Designing a minibinder for a Pseudoalteromonas tail fiber assembly protein

The site on this tail fiber assembly protein, from an unclassified Pseudoalteromonas, poses a mixed chemical problem. Its helical surface runs from an acidic end through a hydrophobic middle to a cluster of basic side chains, and an 87-residue minibinder has to lie along all three.

Target sequence: MLLSGTLNGKKVCNIEASSDLITEVQKVELQKSVDRLCLRKKRNALISKYDWTQMPDAPLTQEQKVVWSEYRQALRDLPQQFEDIHDAVWPVAPNA

Starting binder: SNFRNEYESLREDYEEALETASPSQLAEVKQDFNIRFLALAEMIIKFLEEADEEDEDMDDEELELVKEMYKSLDEMQEKFREKIAAQ

This is the structural model for those sequences.
């Protein structure tokens, strides 16, 4: 029986079902998907941690609010910038 | 999600098969396990890819379940390899 999968971002077709190669391909794809969702969860936690910086009564200057807003936007953009999340460079939180 | 039911069924079927299969049957049993593992993995990957595309805040419990299922099936695949190699 012949099966298909993806290896290193490329489709691999016509592999024998008895081959461990196809299961290794699916393990790589699963790990990639899990890693991406873990990154999104870490990103969401950081955004949530700093929600207070965007409240009207936050004890911040206008300039400080803008810097925090830019940090939060960089966090929201992070998943789209890196297909391989191991290359991701996390933005650094401003010093309030 | 319904992939947990498939995982439980797969694990139960092949834990029993791993213990009871004759040496001459082990390669075929492992091949059958690989087919079902691939089908389950594809189902899970599609589910995770859809969550990524929708930027969903995925349930922590569900994500941990996926990690645990993946680890469990990988260990079972290794047990088959070890048992076949001991032939």

All structures and binding effects here come from computation rather than experiment. Substitutions are always in the binder, and each variant is built on and compared with the best design so far.

What does L63->R + Y70->H do?

Prediction: The variant scores far below the starting design. Binder L63 originally rests against target L37 and K41, and binder Y70 against target K27 and L30. Both replacements are more polar, but no reliable complex emerges to show which matters.

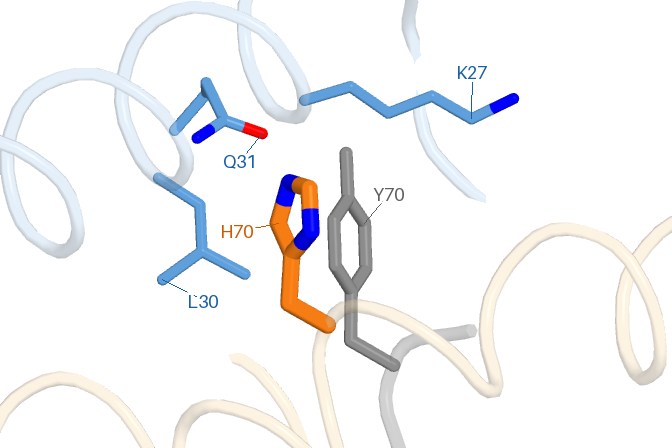
Y70->H beside target K27, L30 and Q31, with the old side chain gray, the new one orange and target residues blue. Dashes in these pictures mark polar contacts in a single prediction; only those that persist from model to model count as bonds in the text.

How does K30->D fare?

Prediction: Predicted binding is weaker. Binder K30, on helix 2, forms a salt bridge with target D20. Aspartate finds no lasting partner, probably because it carries the same charge as D20.

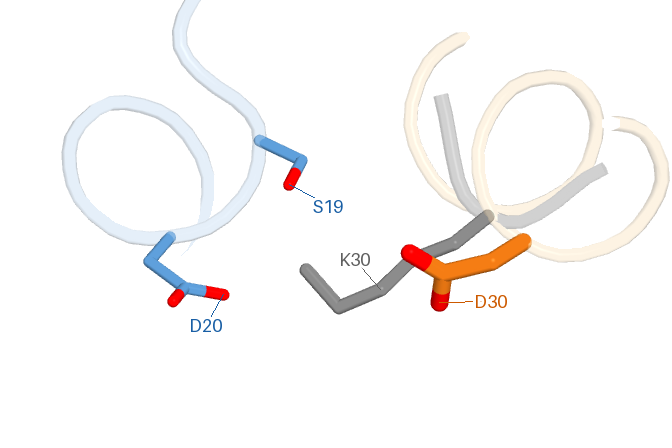
K30->D near target S19 and D20.

What follows from D52->E + D60->S?

Prediction: This pair is predicted to bind much more weakly. Binder D52 pairs with target R36 and R40, and binder D60 with target K41. One acid is lengthened and the other removed, and with the variant's placement uncertain, either could be responsible.

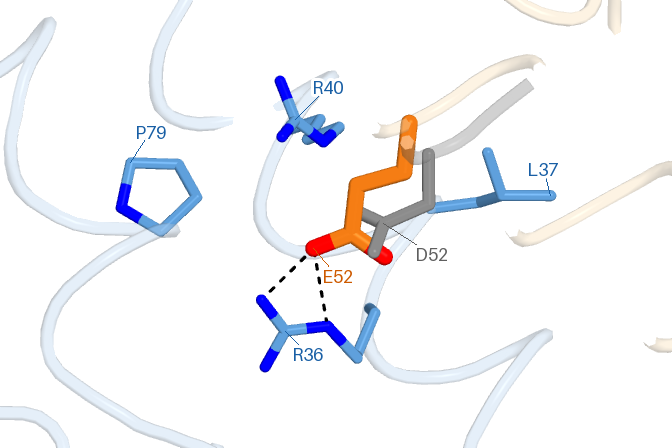
D52->E among target R36, L37, R40 and P79.

What is the effect of A41->D + R81->E?

Prediction: It scores far below the starting design. Binder A41 sits against target Q26, while binder R81 pairs with target D20. Burying an acid and reversing a paired charge are both plausible costs, though no dependable structure confirms them.

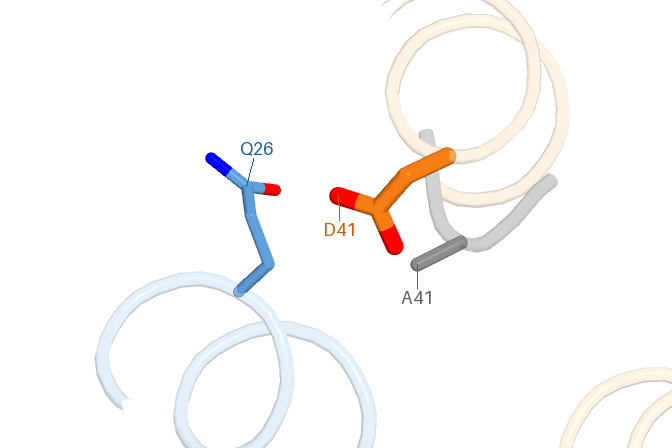
A41->D next to target Q26.

What happens with I45->D?

Prediction: Predicted binding is much weaker. Binder I45, on helix 2, lies against target E29 and L30, whereas aspartate hydrogen-bonds to target S33. That bond probably cannot repay the loss of hydrophobic packing and the arrival of an acid near E29.

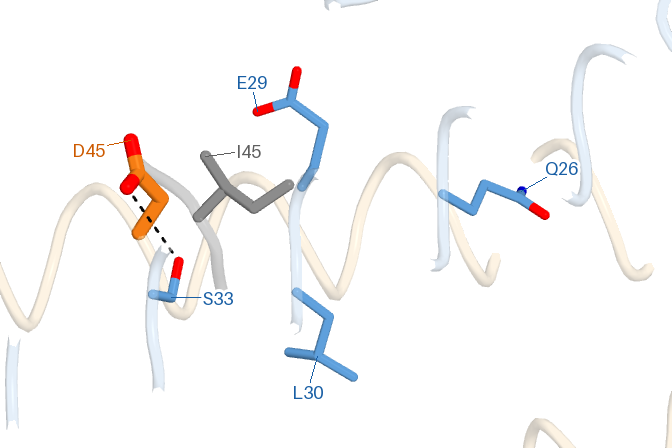
I45->D with target Q26, E29, L30 and S33.

How does D74->Y compare?

Prediction: It is predicted to bind more tightly and becomes the best design so far. Binder D74, on helix 3, gives up a salt bridge to target K27, and tyrosine instead leans on target E24 and hydrogen-bonds to it. A ring that offers both surface and a polar tip seems to suit this spot. Helix 2 also gains contacts with target A17 and S18, while losing I22.

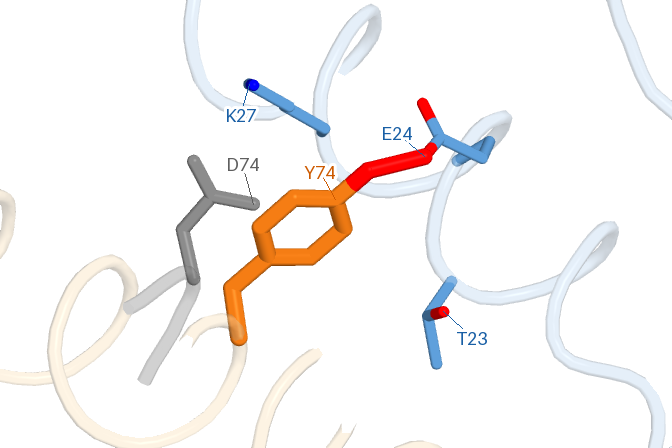
D74->Y beside target T23, E24 and K27.

With Y74 carried forward, what does N34->L do?

Prediction: The variant scores far below the best design so far. Binder N34 hydrogen-bonds to target D20 and the backbone of S18. Leucine merely touches target S19, and its side chain cannot form such bonds, which likely explains the drop.

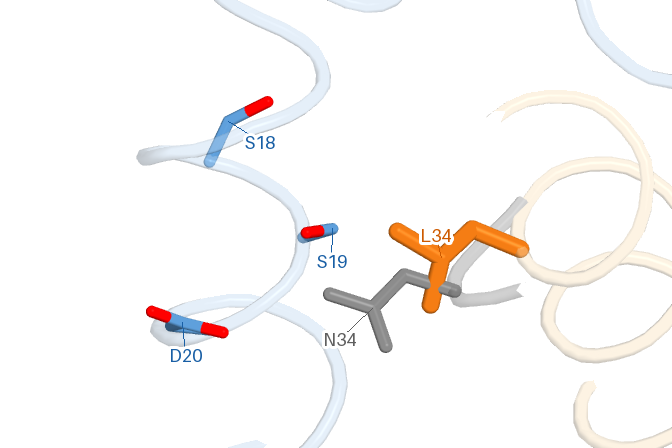
N34->L near target S18, S19 and D20.

What comes of A51->L + M58->L?

Prediction: Predicted binding is much weaker. Both positions still touch target L37, and binder loop residue 58 keeps its backbone hydrogen bond with target K41. Elsewhere, binder L63 loses target L37, and binder I45 and Y70 lose target Q26. The new shapes may disturb the fit, but neither can be singled out.

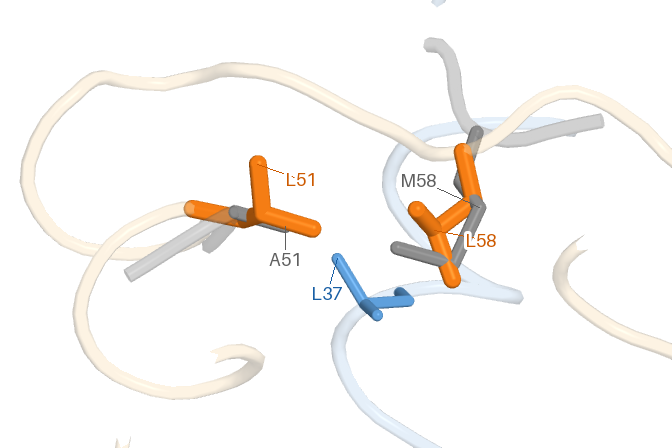
A51->L + M58->L around target L37.

How does Q31->M + D55->E fare?

Prediction: It scores far below the best design so far. Binder Q31 touches target S18, and D55 in the binder's loop forms salt bridges with target R40 and R43. The variant has no trustworthy bound structure, so the cause stays open.

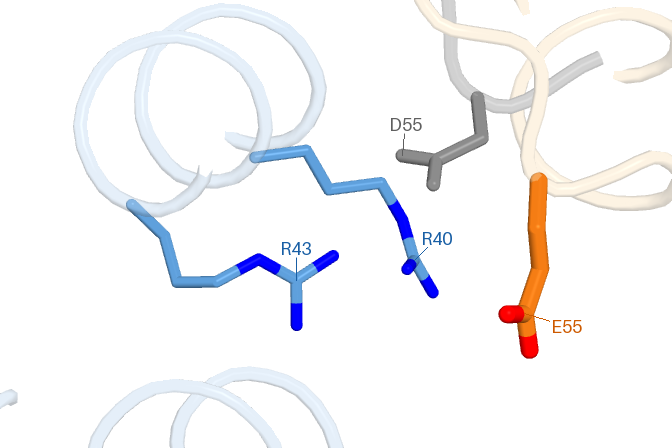
D55->E beside target R40 and R43.

What is the effect of L48->M?

Prediction: The variant is predicted to bind much more weakly. Binder L48 nestles among target L30, S33 and L37. Methionine is also hydrophobic, yet the complex becomes uncertain, suggesting that leucine's branched shape matters.

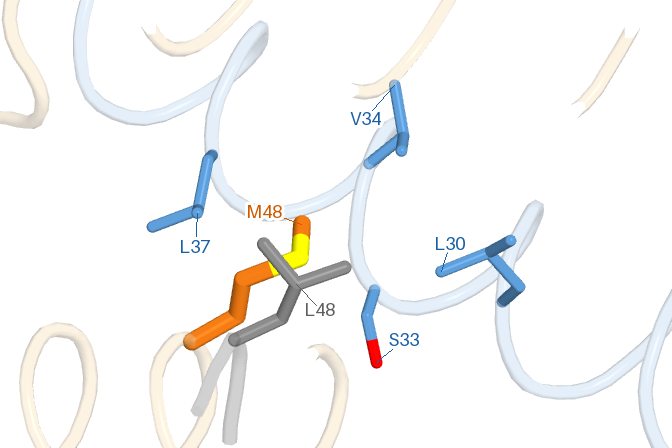
L48->M among target L30, S33, V34 and L37.

What happens with K30->M?

Prediction: Predicted binding is much weaker. Methionine cannot keep the salt bridge to target D20, and the binder finds no clear placement. Both replacements of K30 point to a need for positive charge, although the contacts do not explain why the neutral one brings the larger drop.

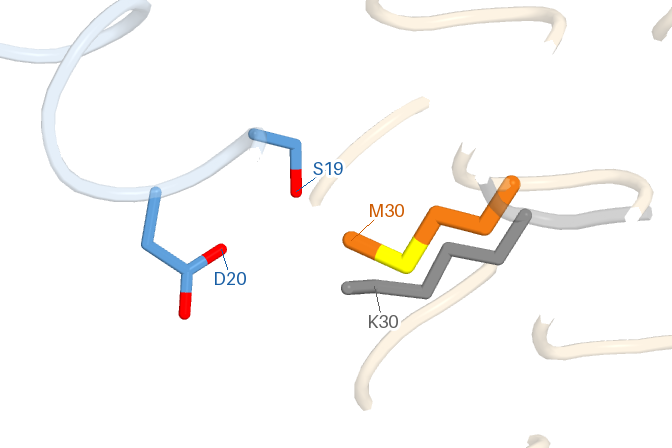
K30->M near target S19 and D20.

How does Y74->W compare?

Prediction: Tryptophan scores far below tyrosine. It rests on target K27 instead of bonding to target E24, and binder N34 loses its hold on target S18. Of the three residues tried here, only tyrosine engages E24, so its hydroxyl and reach probably count for more than ring size.

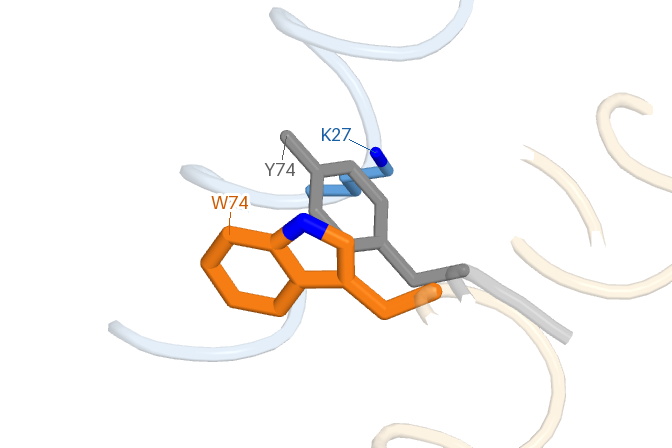
Y74->W beside target K27, with the old binder superimposed on the new pose.

What follows from I44->M + D60->S?

Prediction: This variant scores above the best design so far and takes its place. Binder I44 only grazes target L30, whereas methionine settles against it. Binder S60 gives up aspartate's salt bridge and hardly reaches target K41. Better packing may outweigh that loss, but neither substitution is tested alone. Since S60 is tolerated here, D52->E becomes the likelier cause of the earlier drop.

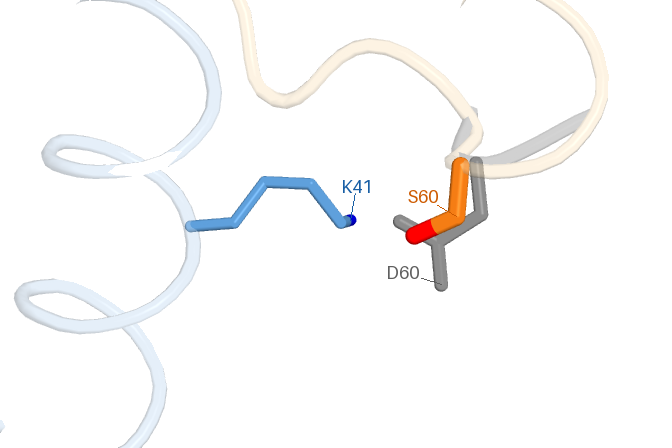
D60->S next to target K41.

With M44 and S60 also carried forward, what does I35->E + E78->K do?

Prediction: Predicted binding is about the same, and the pair is not kept. Neither position holds a persistent target contact before or after the change, which may be why new charges are tolerated.

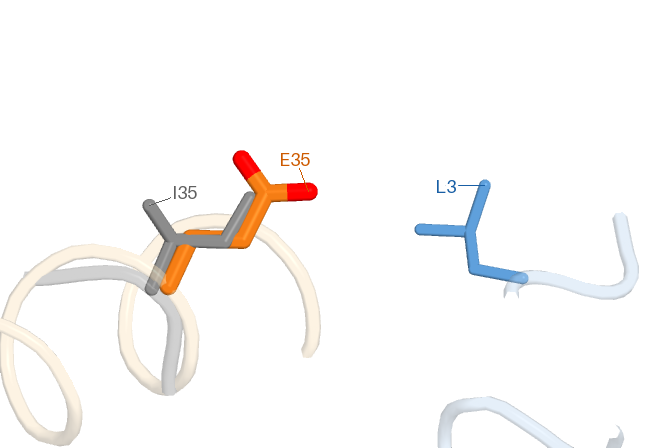
I35->E with target L3.

What comes of Y70->A?

Prediction: It is predicted to bind much more weakly. Binder Y70, on helix 3, covers target K27 and L30 and hydrogen-bonds to the target backbone at T23 and K27. Alanine retains only the L30 contact, and binder Y74 slips off target E24. The large ring appears both to grip the target and to position its neighbour.

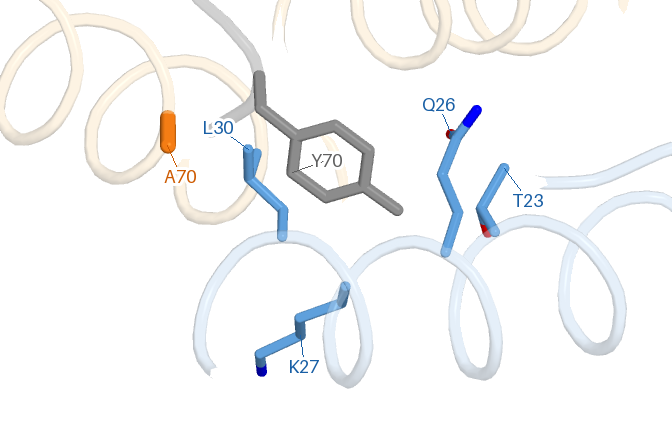
Y70->A among target T23, Q26, K27 and L30.

How does K67->L fare?

Prediction: The variant scores far below the best design so far. Lysine and leucine both lie against target V34, and helix 2 even gains some packing, so the contacts leave this result unexplained.

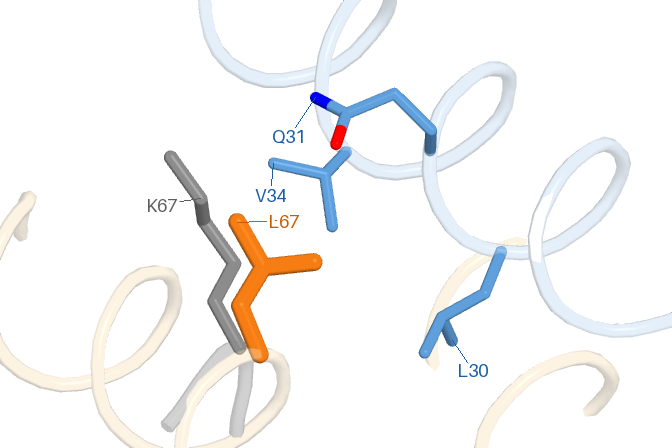
K67->L near target L30, Q31 and V34.

What happens with N34->L + K67->L?

Prediction: Predicted binding is much weaker, as it is for each substitution separately. Binder N34 bonds to target D20 and binder K67 touches target V34. With leucine at both positions, no reliable complex is found.

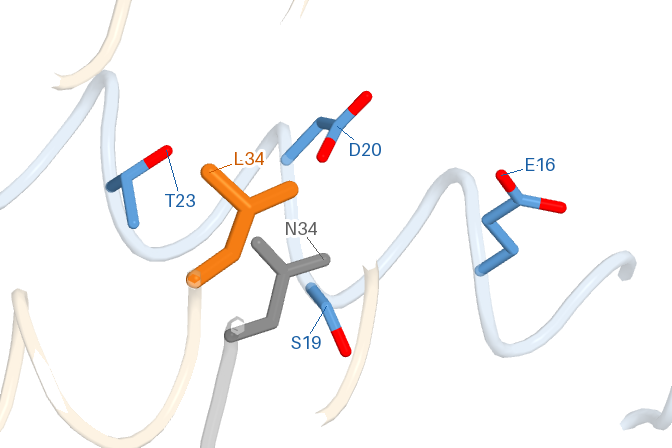
N34->L near target E16, S19, D20 and T23, with the variant superimposed on the earlier design's pose.

What is the effect of L63->R?

Prediction: It scores far below the best design so far. Binder L63, on helix 3, meets target L37, where arginine would probably push a charge into hydrophobic packing. The variant's placement is unresolved. This substitution could account for the result of L63->R + Y70->H, though that does not show histidine to be harmless.

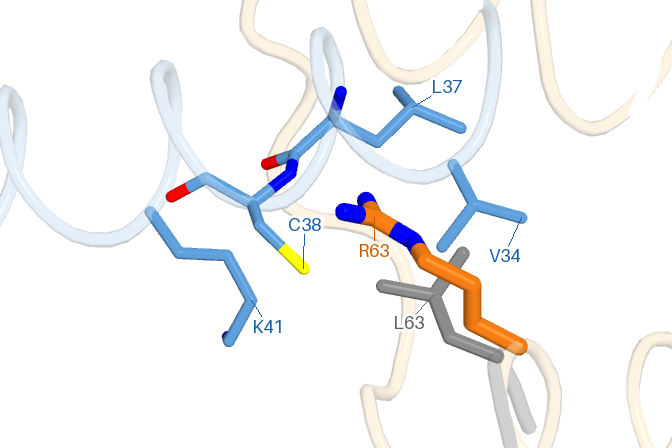
L63->R near target V34, L37, C38 and K41, with the variant overlaid on the earlier design's pose.

The best design overall carries I44->M + D60->S + D74->Y. It scores far above the starting design, and its interface is modelled with confidence.

Final binder: SNFRNEYESLREDYEEALETASPSQLAEVKQDFNIRFLALAEMMIKFLEEADEEDEDMDSEELELVKEMYKSLYEMQEKFREKIAAQ

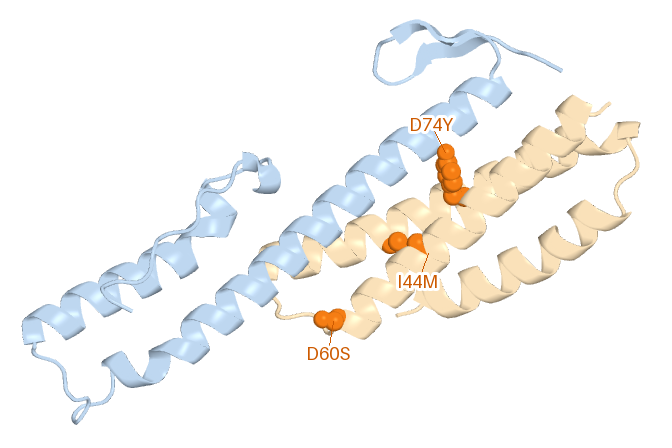
The whole final complex, with the target pale blue, the binder pale orange and side chains that differ from the start as orange spheres.

In the middle of this site, the predictions favor closely fitted hydrophobic side chains: binder M44, I45, L48 and L63 over target L30 and L37. Beside them they favor tyrosines at binder positions 70 and 74, which combine packing with hydrogen bonds. The target's acidic end, around D20, is met by positive binder K30 and R81 and polar N34. Its basic cluster of R36, R40, K41 and R43 is met by binder D52, D55 and D57, while an acid at binder position 60 appears dispensable.

The predictions argue against adding charge at binder positions 45 and 63, placing hydrophobic residues at 30, 34 or 67, and shrinking Y70. They also discourage treating similar residues as interchangeable, favoring leucine over methionine at position 48 and tyrosine over tryptophan at position 74.